# Side-chain replacements in a nanobody against a tick threonylcarbamoyl-AMP synthase

The starting design was a 124-residue nanobody (VHH) that had no reliably defined position on its target, threonylcarbamoyl-AMP synthase from ticks (Ixodoidea). All structures here were modeled, so every effect on binding is a prediction and not a measurement.

Target sequence: MSSTLKIIPVKSPTHQDGHGAAEEAAHILKAGGVIAVPTDTIYGVAALAQHSESVERLFQIKRRDTRKPIAICVHDASEISQWAEVSIPESLLHQLFPGPVTAVFCRTPRLNPALNPLTNLVGVRVPDCDFIRQTSKLCGGPLALTSANVSSEMSSLNIQEFQSLWPFLDAVFDGGDLSASGLHRAGSTVIDFSMPGRFNILREGCVPQQCRKLLQEFHLERGIAISVNKEIDHLAIGYELPLMTGRDI

Starting nanobody sequence: QVQLQESGGGLVQAGGSLRLSCATSTHTLSTYTMAWFRQAPGKEREFVAVLSWGDGSTDYANSVKNRFTISRDNAKNTVYLQMNSLKPEDTAVYYCAAVQNLFLKRKPEDYDNWGQGTQVTVSS

A model of the two together, with the target as the first chain:
């Protein structure tokens, strides 16, 4: 049993732009901690992606379904190629990020093999949220990131909505009520880019139509499942829609 | 890079209206997010309104909501800021800004193209 759980406000008077909170978050993460964080969509739970013990803690929190992979968060779109095989133009990448999008690519060998061991795919985020981007930058590497939700279903827009998870966390970073941004718990739009020249929206999320229009302007075509009949296939091979949850951040 | 030129500023009495224009140097605005910011003397540049050119979505600072309207004219490649019910505290230099990004952005550092600004003065 640990001492008192830390609840640390983001954008307090002593951390006007969240920089001080990001330093504390990075300190806890570098020590192997697991924390709850605000994002541009919903609250998430984060650990250093390259630290296997911390990744195991995240999987234990999400043990109910081991088929649900965890995404990574990086500070800037230019860092994505270190961890994922970017199969889309750099200009498209910069139009999607920062933003409420999770882009799925094939991983590179550099990414910790303990992260998502059942697939070669990784979801990548550059959230439009100064706090988590600064935290990732201060950590010097990607953060493993998943939704901070109770097992029963709904994504969390304030810290009280995941209070049952608090005993498993080293700190909770409180960014207030995220519903003020107009989001309805939809989470990020998840797009599979692992097939060059094609895209598949794995989860609609909050900005699916904006993304679809942009992808068509870049001449990407809607993908169909690899090596399957063109008739009806609502799932990509090796990747089940419920596994990424509608609440990936 | 897009070049931006604001116009339409001036002196107006409190309660009055004014329309600012931001002319752009390009005909390919469909991937741009465009915004107005303002800066009063001695204060930091503050967000006023934003528009995504592609889908027409908009957002506003709370201080101007229901009084200001951002809009666009595709034929003229121009973004407008209609300012109604003006108050002395609306006095500032107004700047037009642009960035190629799909999403609405509210911070000055999100923008990489800026106009030179136009003065709006609201007399009491």
């Amino acid at each position: 049993m640990s001492s008192t759980l830390k609840i640390i406000p983001v954008k307090s008077p002593t951390h006007q732009d969240g920089h001080g909170a990001a330093e504390e978050a990075a300190h806890i993460l570098k020590a192997g901690g697991v924390i709850a964080v605000p994002t541009d969509t919903i609250y998430g739970v984060a650990a250093l992606a390259q630290h296997s013990e911390s990744v195991e803690r995240l999987f234990q929190i999400k043990r109910r379904d081991t088929r649900k992979p965890i995404a990574i968060c990086v500070h800037d779109a230019s860092e994505i190629s270190q961890w994922a095989e970017v199969s889309i133009p750099e200009s498209l990448l910069h139009q999607l990020f920062p933003g409420p999008v999770t882009a799925v690519f094939c991983r590179t060998p550099r990414l910790n093999p303990a992260l998502n061991p059942l697939t070669n795919l990784v979801g990548v985020r550059v959230p439009d949220c100064d706090f988590i981007r600064q935290t990732s930058k201060l950590c010097g590497g990607p953060l493993a990131l998943t939704s901070a939700n109770v097992s029963s279903e709904m994504s969390s827009l304030n810290i009280q909505e995941f209070q049952s998870l608090w005993p498993f966390l080293d700190a909770v970073f409180d960014g207030g009520d995220l519903s003020a941004s107009g989001l309805h718990r939809a989470g990020s739009t998840v797009i599979d880019f692992s097939m060059p020249g094609r895209f598949n929206i794995l989860r609609e999320g909050c900005v699916p139509q904006q993304c679809r229009k942009l992808l068509q302007e870049f001449h990407l075509e809607r993908g169909i499942a690899i090596s399957v009949n063109k008739e009806i296939d609502h799932l990509a091979i090796g990747y089940e829609l419920p596994l990424m949850t509608g609440r990936d951040i | 890079q897009v070049q931006l030129q604001e116009s339409g500023g001036g002196l107006v009495q409190a309660g009055g209206s004014l329309r600012l224009s931001c002319a752009t140097s390009t005909h390919t605005l469909s991937t741009y997010t465009m915004a107005w910011f303002r800066q009063a003397p001695g204060k930091e540049r503050e967000f006023v309104a934003v528009l995504s050119w592609g889908d027409g979505s908009t957002d506003y600072a709370n201080s101007v909501k229901n009084r200001f309207t951002i809009s666009r004219d595709n034929a003229k490649n121009t973004v407008y800021l209609q300012m109604n019910s003006l108050k002395p505290e609306d006095t500032a230099v107004y700047y037009c800004a642009a960035v190629q990004n799909l999403f609405l952005k509210r911070k000055p550092e999100d923008y990489d193209n800026w106009g030179q600004g136009t003065q709006v003065t609201v007399s009491s």

Residues are numbered sequentially along each chain, without an antibody numbering scheme. Each step made one or more replacements in the incumbent, the best design up to that point, and was compared with it.

## Step 1: F103W and L104W

The paired CDR3 replacements F103W and L104W came out behind in the prediction. Both put a bulky indole in place of a smaller hydrophobic side chain. The nanobody had no settled placement before or after, so no contact could account for the difference, and the starting design remained the incumbent.

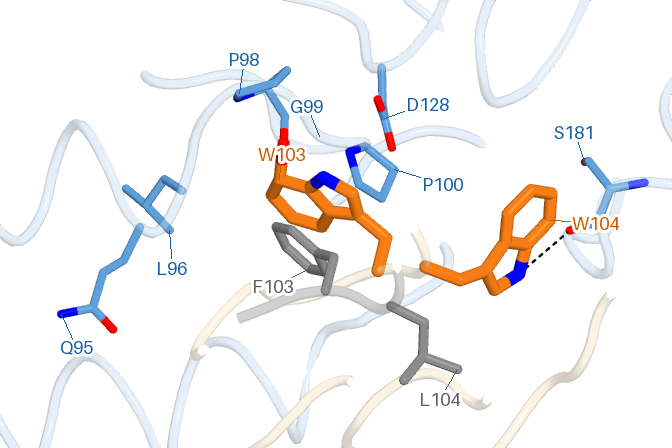
Close-up of F103W and L104W near target Gln95, Leu96, Pro98, Pro100 and Asp128, with old side chains in gray, new ones in orange and target residues in blue. In every panel, a dashed line is a polar contact in that particular model; the text counts only contacts that most of the models share.

## Step 2: L102H and K105M

With L102H and K105M, also in CDR3, the nanobody was predicted to bind more weakly. One replacement made a hydrophobic position more polar, and the other removed a positive charge. The binding mode stayed uncertain, leaving no basis for dividing the loss between them. Neither was kept.

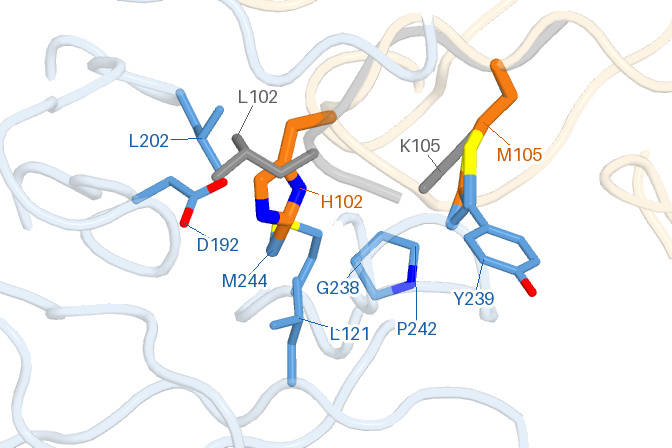
L102H and K105M, with the old binder laid onto the new pose, near target Leu121, Asp192, Leu202, Tyr239 and Met244.

## Step 3: D55K

D55K in CDR2 was predicted to destabilize the complex. It reversed a charge and lengthened the side chain, but neither version of the nanobody docked convincingly enough to show why that mattered. Asp55 was retained.

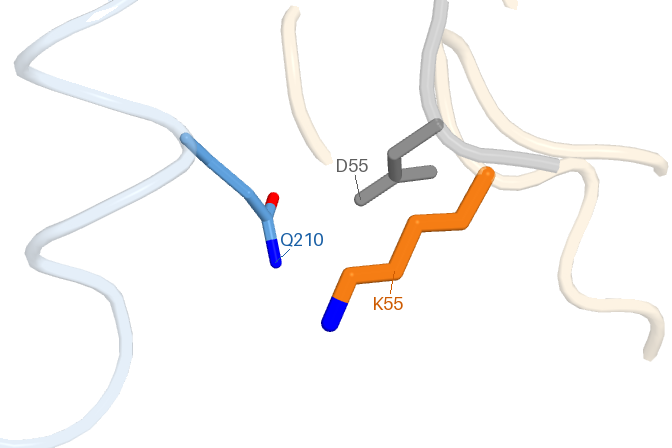
D55K beside target Gln210.

## Step 4: F103P

F103P came out behind the starting design in the prediction. Proline removed an aromatic ring from CDR3 and restricted the loop's backbone. Either change could have been costly, but with the placement still unresolved, the cause could not be identified. The incumbent was unchanged.

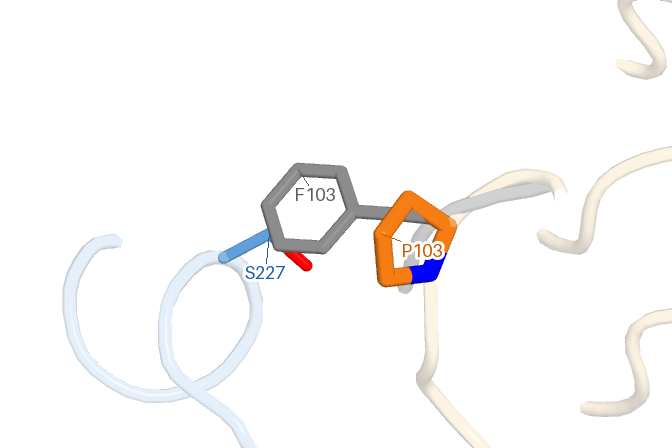
F103P near target Ser227, with the old binder laid onto the new pose.

## Step 5: S30K and L102F

The combination of S30K in CDR1 and L102F in CDR3 was predicted to bind far more tightly. The nanobody now adopted a defined pose. The backbone of its Phe102 hydrogen-bonded to both the backbone and the side chain of target Gln95, while the ring rested against Gln210 and Leu214 on another helical stretch of the target. Binder Lys30 only grazed target Glu217.

Phe102 thus linked two parts of the target surface, and Lys30 brought a positive charge near an acidic residue. The contacts suggested a larger role for the ring, but the replacements were made together and neither could be credited alone. The double variant became the incumbent.

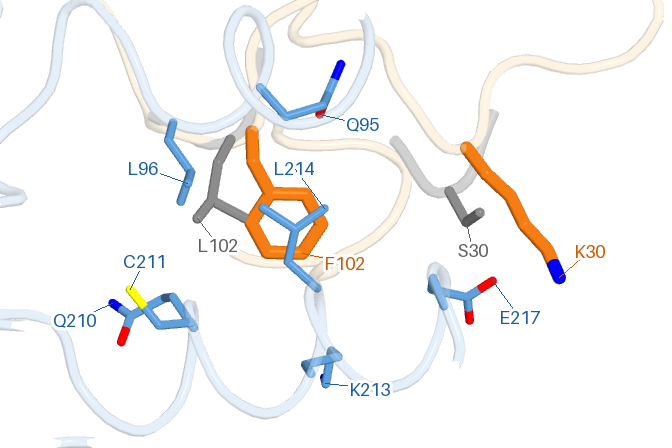
L102F and S30K with target Gln95, Leu96, Gln210, Cys211, Lys213, Leu214 and Glu217.

## Step 6: F102N

F102N was predicted to destabilize the complex severely. The ring that had covered target Gln210 and Leu214 gave way to a small polar amide, and the defined pose disappeared. Asparagine has the same backbone groups for bonding to target Gln95, so the result suggested that those bonds needed support from side-chain packing. It also showed that Lys30 could not hold the modeled pose regardless of what occupied position 102. Phe102 stayed.

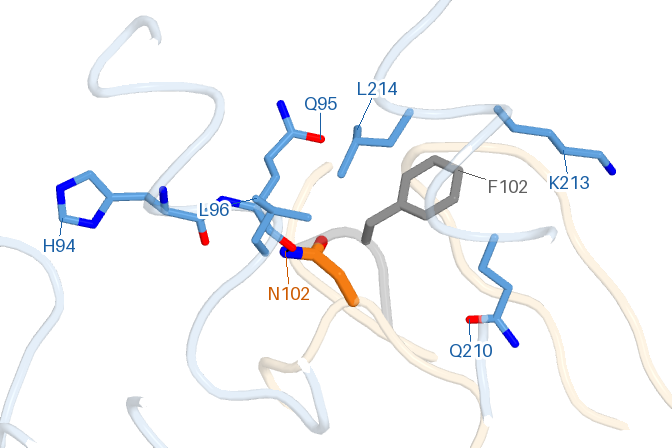
F102N near target His94, Gln95, Leu96, Gln210, Lys213 and Leu214.

## Step 7: K105F

K105F in CDR3 fell far behind in the prediction. In the incumbent, binder Lys105 formed a salt bridge with target Asp128 and a hydrogen bond to the backbone of target Pro98. A phenyl ring could supply neither, and the variant had no dependable placement. This part of the target appeared to call for a positively charged hydrogen-bond donor, so the lysine was kept.

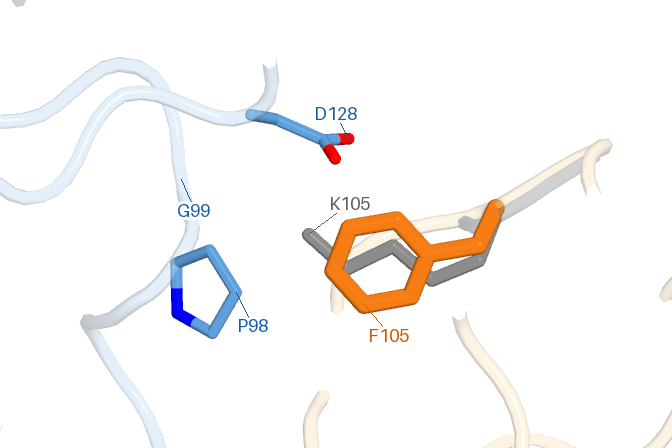
K105F near target Pro98, Gly99 and Asp128, with the variant laid onto the earlier design's pose.

## Step 8: F102Y and E109D

Together, the CDR3 replacements F102Y and E109D came out ahead in the prediction. Binder Tyr102 preserved the backbone-to-backbone hydrogen bond with target Gln95 and the packing against Gln210 and Leu214. It lost the bond to the Gln95 side chain but lay against that residue instead.

Binder Glu109 had sat close to target Asp130, pairing like charges, whereas the shorter Asp109 made no persistent contact with the target. Relief of that repulsion was a plausible contribution, although this step could not separate it from the effect of the tyrosine. Both replacements were carried forward.

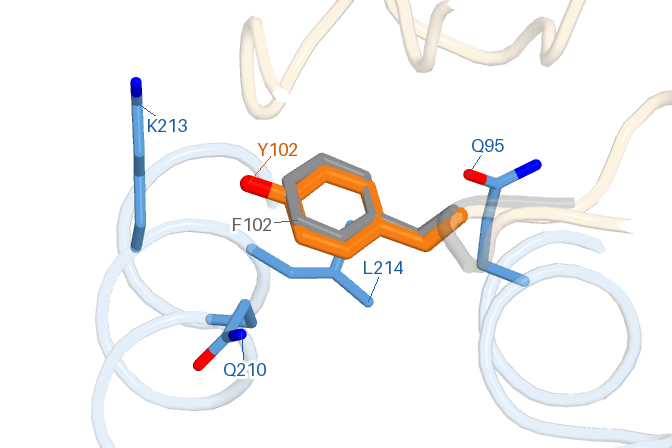
F102Y with target Gln95, Gln210, Lys213 and Leu214.

## Step 9: Q100P

Q100P in CDR3 was predicted to bind much more weakly. Binder Gln100 had only brushed target His94 and Gln95, and Pro100 actually gained a hydrogen bond from its backbone to Gln95. The losses lay elsewhere: the backbone of binder Asp55 no longer bonded to target Lys213, Tyr102 lost its packing against target Gln95, and Lys105 lost its packing against target Asp128.

The rigid proline may have altered the loop enough to disturb how the whole nanobody sat. Light contact at a position therefore did not mean that it was free to change. Gln100 was retained.

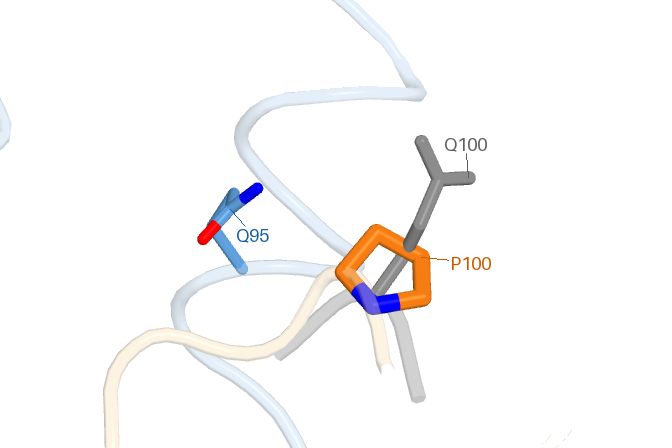
Q100P beside target Gln95.

## Step 10: D55R

The prediction placed D55R far behind the incumbent. Binder Asp55 had lain against target Gln210, with its backbone hydrogen-bonded to target Lys213. With arginine, the pose became uncertain. A long, positive side chain may have crowded Gln210 or been repelled by Lys213, a reading consistent with the earlier setback for D55K. The replacement was discarded.

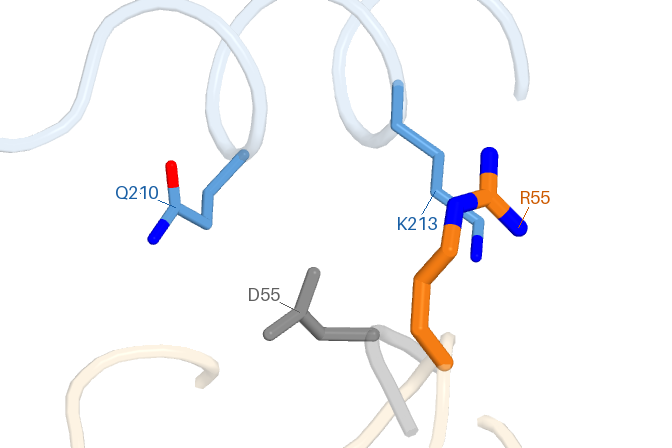
D55R near target Gln210 and Lys213, with the variant laid onto the earlier design's pose.

## Step 11: T31D and Y102H

T31D in CDR1, combined with Y102H, was predicted to destabilize the complex markedly. Both original residues had engaged target Gln95 through packing and a backbone hydrogen bond, and Tyr102 had also covered target Gln210 and Leu214. The variant no longer settled in a defined position.

Aspartate introduced a charge where threonine had fitted closely, and histidine offered a smaller, more polar ring to Leu214. Either could have been responsible, and neither was adopted.

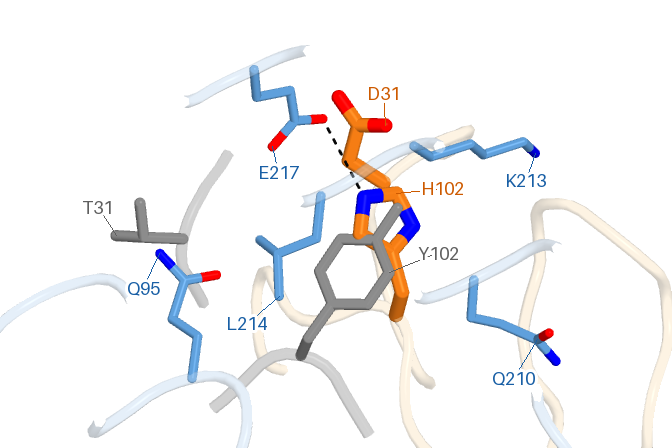
Y102H and T31D near target Gln95, Gln210, Lys213, Leu214 and Glu217.

## Step 12: F103I

With F103I, predicted binding was far weaker. Binder Phe103 had nestled among target Leu96, Gly99, Pro100, Val101 and Val207, a largely nonpolar patch. Isoleucine was hydrophobic too, yet the pose was lost. Its smaller, branched side chain probably could not fill the space as the flat ring did. The earlier tryptophan and proline variants were also compatible with a need for the right shape, although they were made in a design with no defined pose. Phe103 remained.

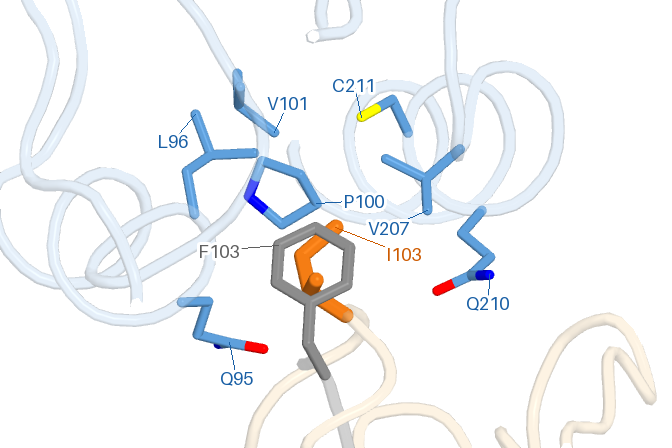
F103I among target Gln95, Leu96, Pro100, Val101, Val207, Gln210 and Cys211.

## Step 13: Y102M

Y102M was predicted to stabilize the complex. Binder Met102 kept the backbone-to-backbone bond with target Gln95, restored the bond to its side chain, and added target Cys211 to the packing against Gln210 and Leu214. Nearby, binder Trp53 in CDR2 gained a hydrogen bond to Gln95 and came to rest against Gln95 and Leu214.

The rearrangement had costs. Position 102 and binder Thr31 no longer packed against Gln95, Asp55 lost its backbone bond to target Lys213, and Lys105 lost its packing against target Asp128. On balance, the flexible, nonpolar methionine seemed to fit the helical surface better and may have made room for Trp53. An aromatic ring was evidently not required here, and this variant became the incumbent.

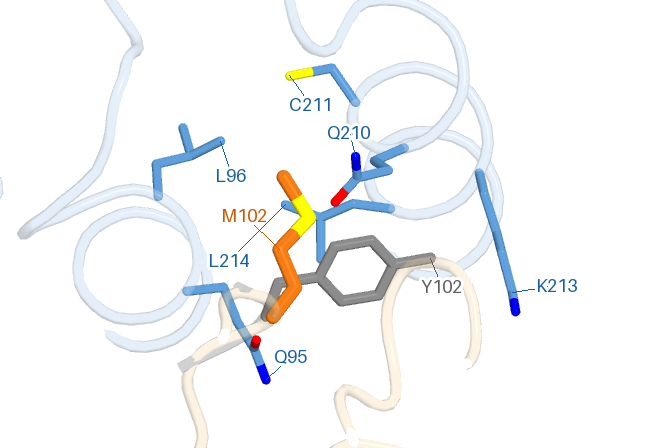
Y102M with target Gln95, Leu96, Gln210, Cys211, Lys213 and Leu214.

## Step 14: F103K

F103K came out far behind in the prediction. It removed the ring from the patch formed by target Leu96, Gly99, Pro100, Val101 and Val207, and no reliable pose remained. Placing a charge on that nonpolar surface would be expected to cost hydration as well as packing. The phenylalanine was again retained.

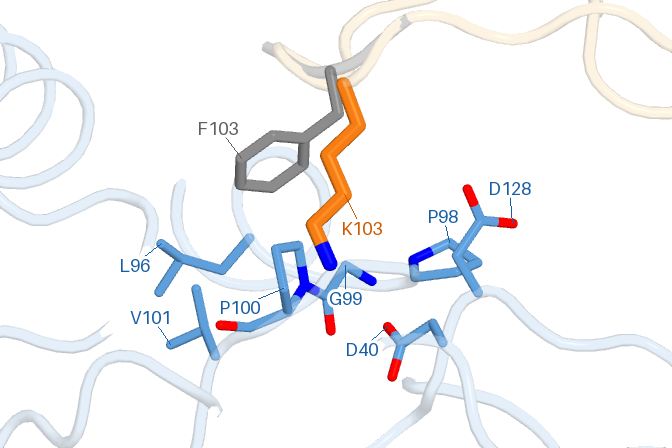
F103K near target Asp40, Leu96, Pro98, Pro100, Val101 and Asp128, with the variant laid onto the earlier design's pose.

## Step 15: G54S and D55Q

The adjacent CDR2 replacements G54S and D55Q were predicted to weaken binding greatly. In the incumbent, binder Gly54 lightly touched target Gln210 and Lys213, while Asp55 lay against Gln210 and hydrogen-bonded to it. The variant shifted to a different pose, with Ser54 bonding to target Asp128 and Gln55 contacting target Thr14.

The move cost the salt bridge between binder Lys30 and target Glu217, along with the hydrogen bond and packing between binder Trp53 and target Gln95. The original fit may have needed the compactness of glycine, the short acidic side chain of aspartate, or both. The pair was rejected.

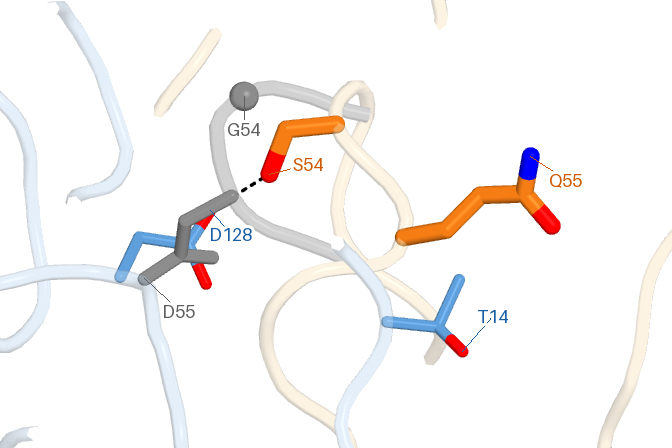
D55Q and G54S near target Thr14 and Asp128, with the old binder laid onto the new pose.

## Step 16: D109E

D109E, which restored the starting residue, was predicted to bind more weakly. Neither Asp109 nor Glu109 made a lasting contact with the target, so the contacts did not explain the result. It supported a contribution from E109D in step 8, but did not confirm repulsion from target Asp130 as the reason. Asp109 was kept.

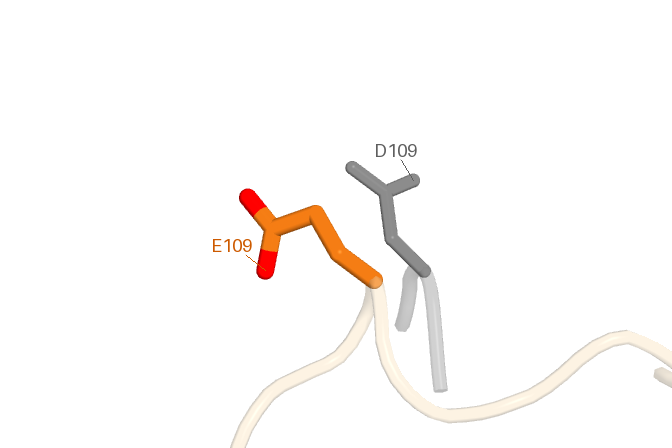
D109E, with no target residue close enough to be drawn.

## The final design

The best design overall was the one from step 13, which differed from the start by S30K, L102M and E109D. It was predicted to bind far more tightly than the starting nanobody, although its modeled interface carried only moderate confidence.

Final nanobody sequence: QVQLQESGGGLVQAGGSLRLSCATSTHTLKTYTMAWFRQAPGKEREFVAVLSWGDGSTDYANSVKNRFTISRDNAKNTVYLQMNSLKPEDTAVYYCAAVQNMFLKRKPDDYDNWGQGTQVTVSS

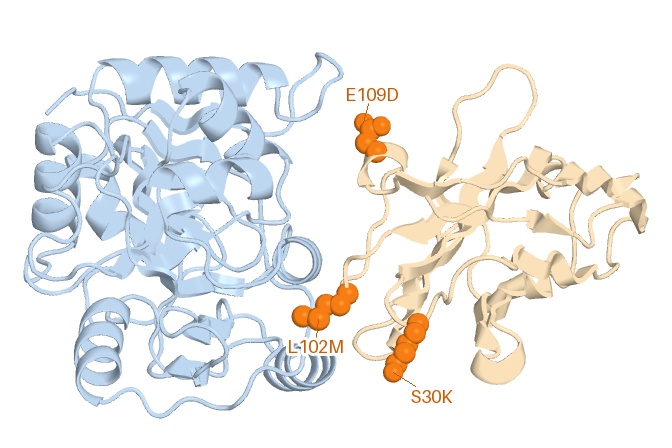
The whole final complex, with the target in pale blue, the binder in pale orange and the side chains that differ from the start as orange spheres.

## What the predictions favored against this target

The predictions favored a CDR3 that combined nonpolar packing with hydrogen bonds around target Gln95. Binder position 103 did best with phenylalanine on the patch around target Leu96, Pro100, Val101 and Val207. Position 102 suited a long or large, mostly nonpolar side chain against target Gln210 and Leu214, with methionine ahead of tyrosine and also reaching Cys211. Binder Asn101, which was never varied, bonded to the backbone of target His94, Gln95, Phe97 and Pro98. Thr31 and Trp53 added further bonds to Gln95.

Around this core, the models paired binder lysines with target acids: Lys30 with Glu217, Lys105 with Asp128 and Lys107 with Asp130. Of these, only Lys105 was tested alone. Aspartate was preferred at position 55, beside target Gln210, and over glutamate at position 109.

The predictions argued against a small polar residue at 102, proline at 100, isoleucine, lysine or proline at 103, a positive charge at 55, and giving up the charge at 105. Hydrophobicity alone appeared insufficient, because each side chain also had to match the shape and charge of the surface it met.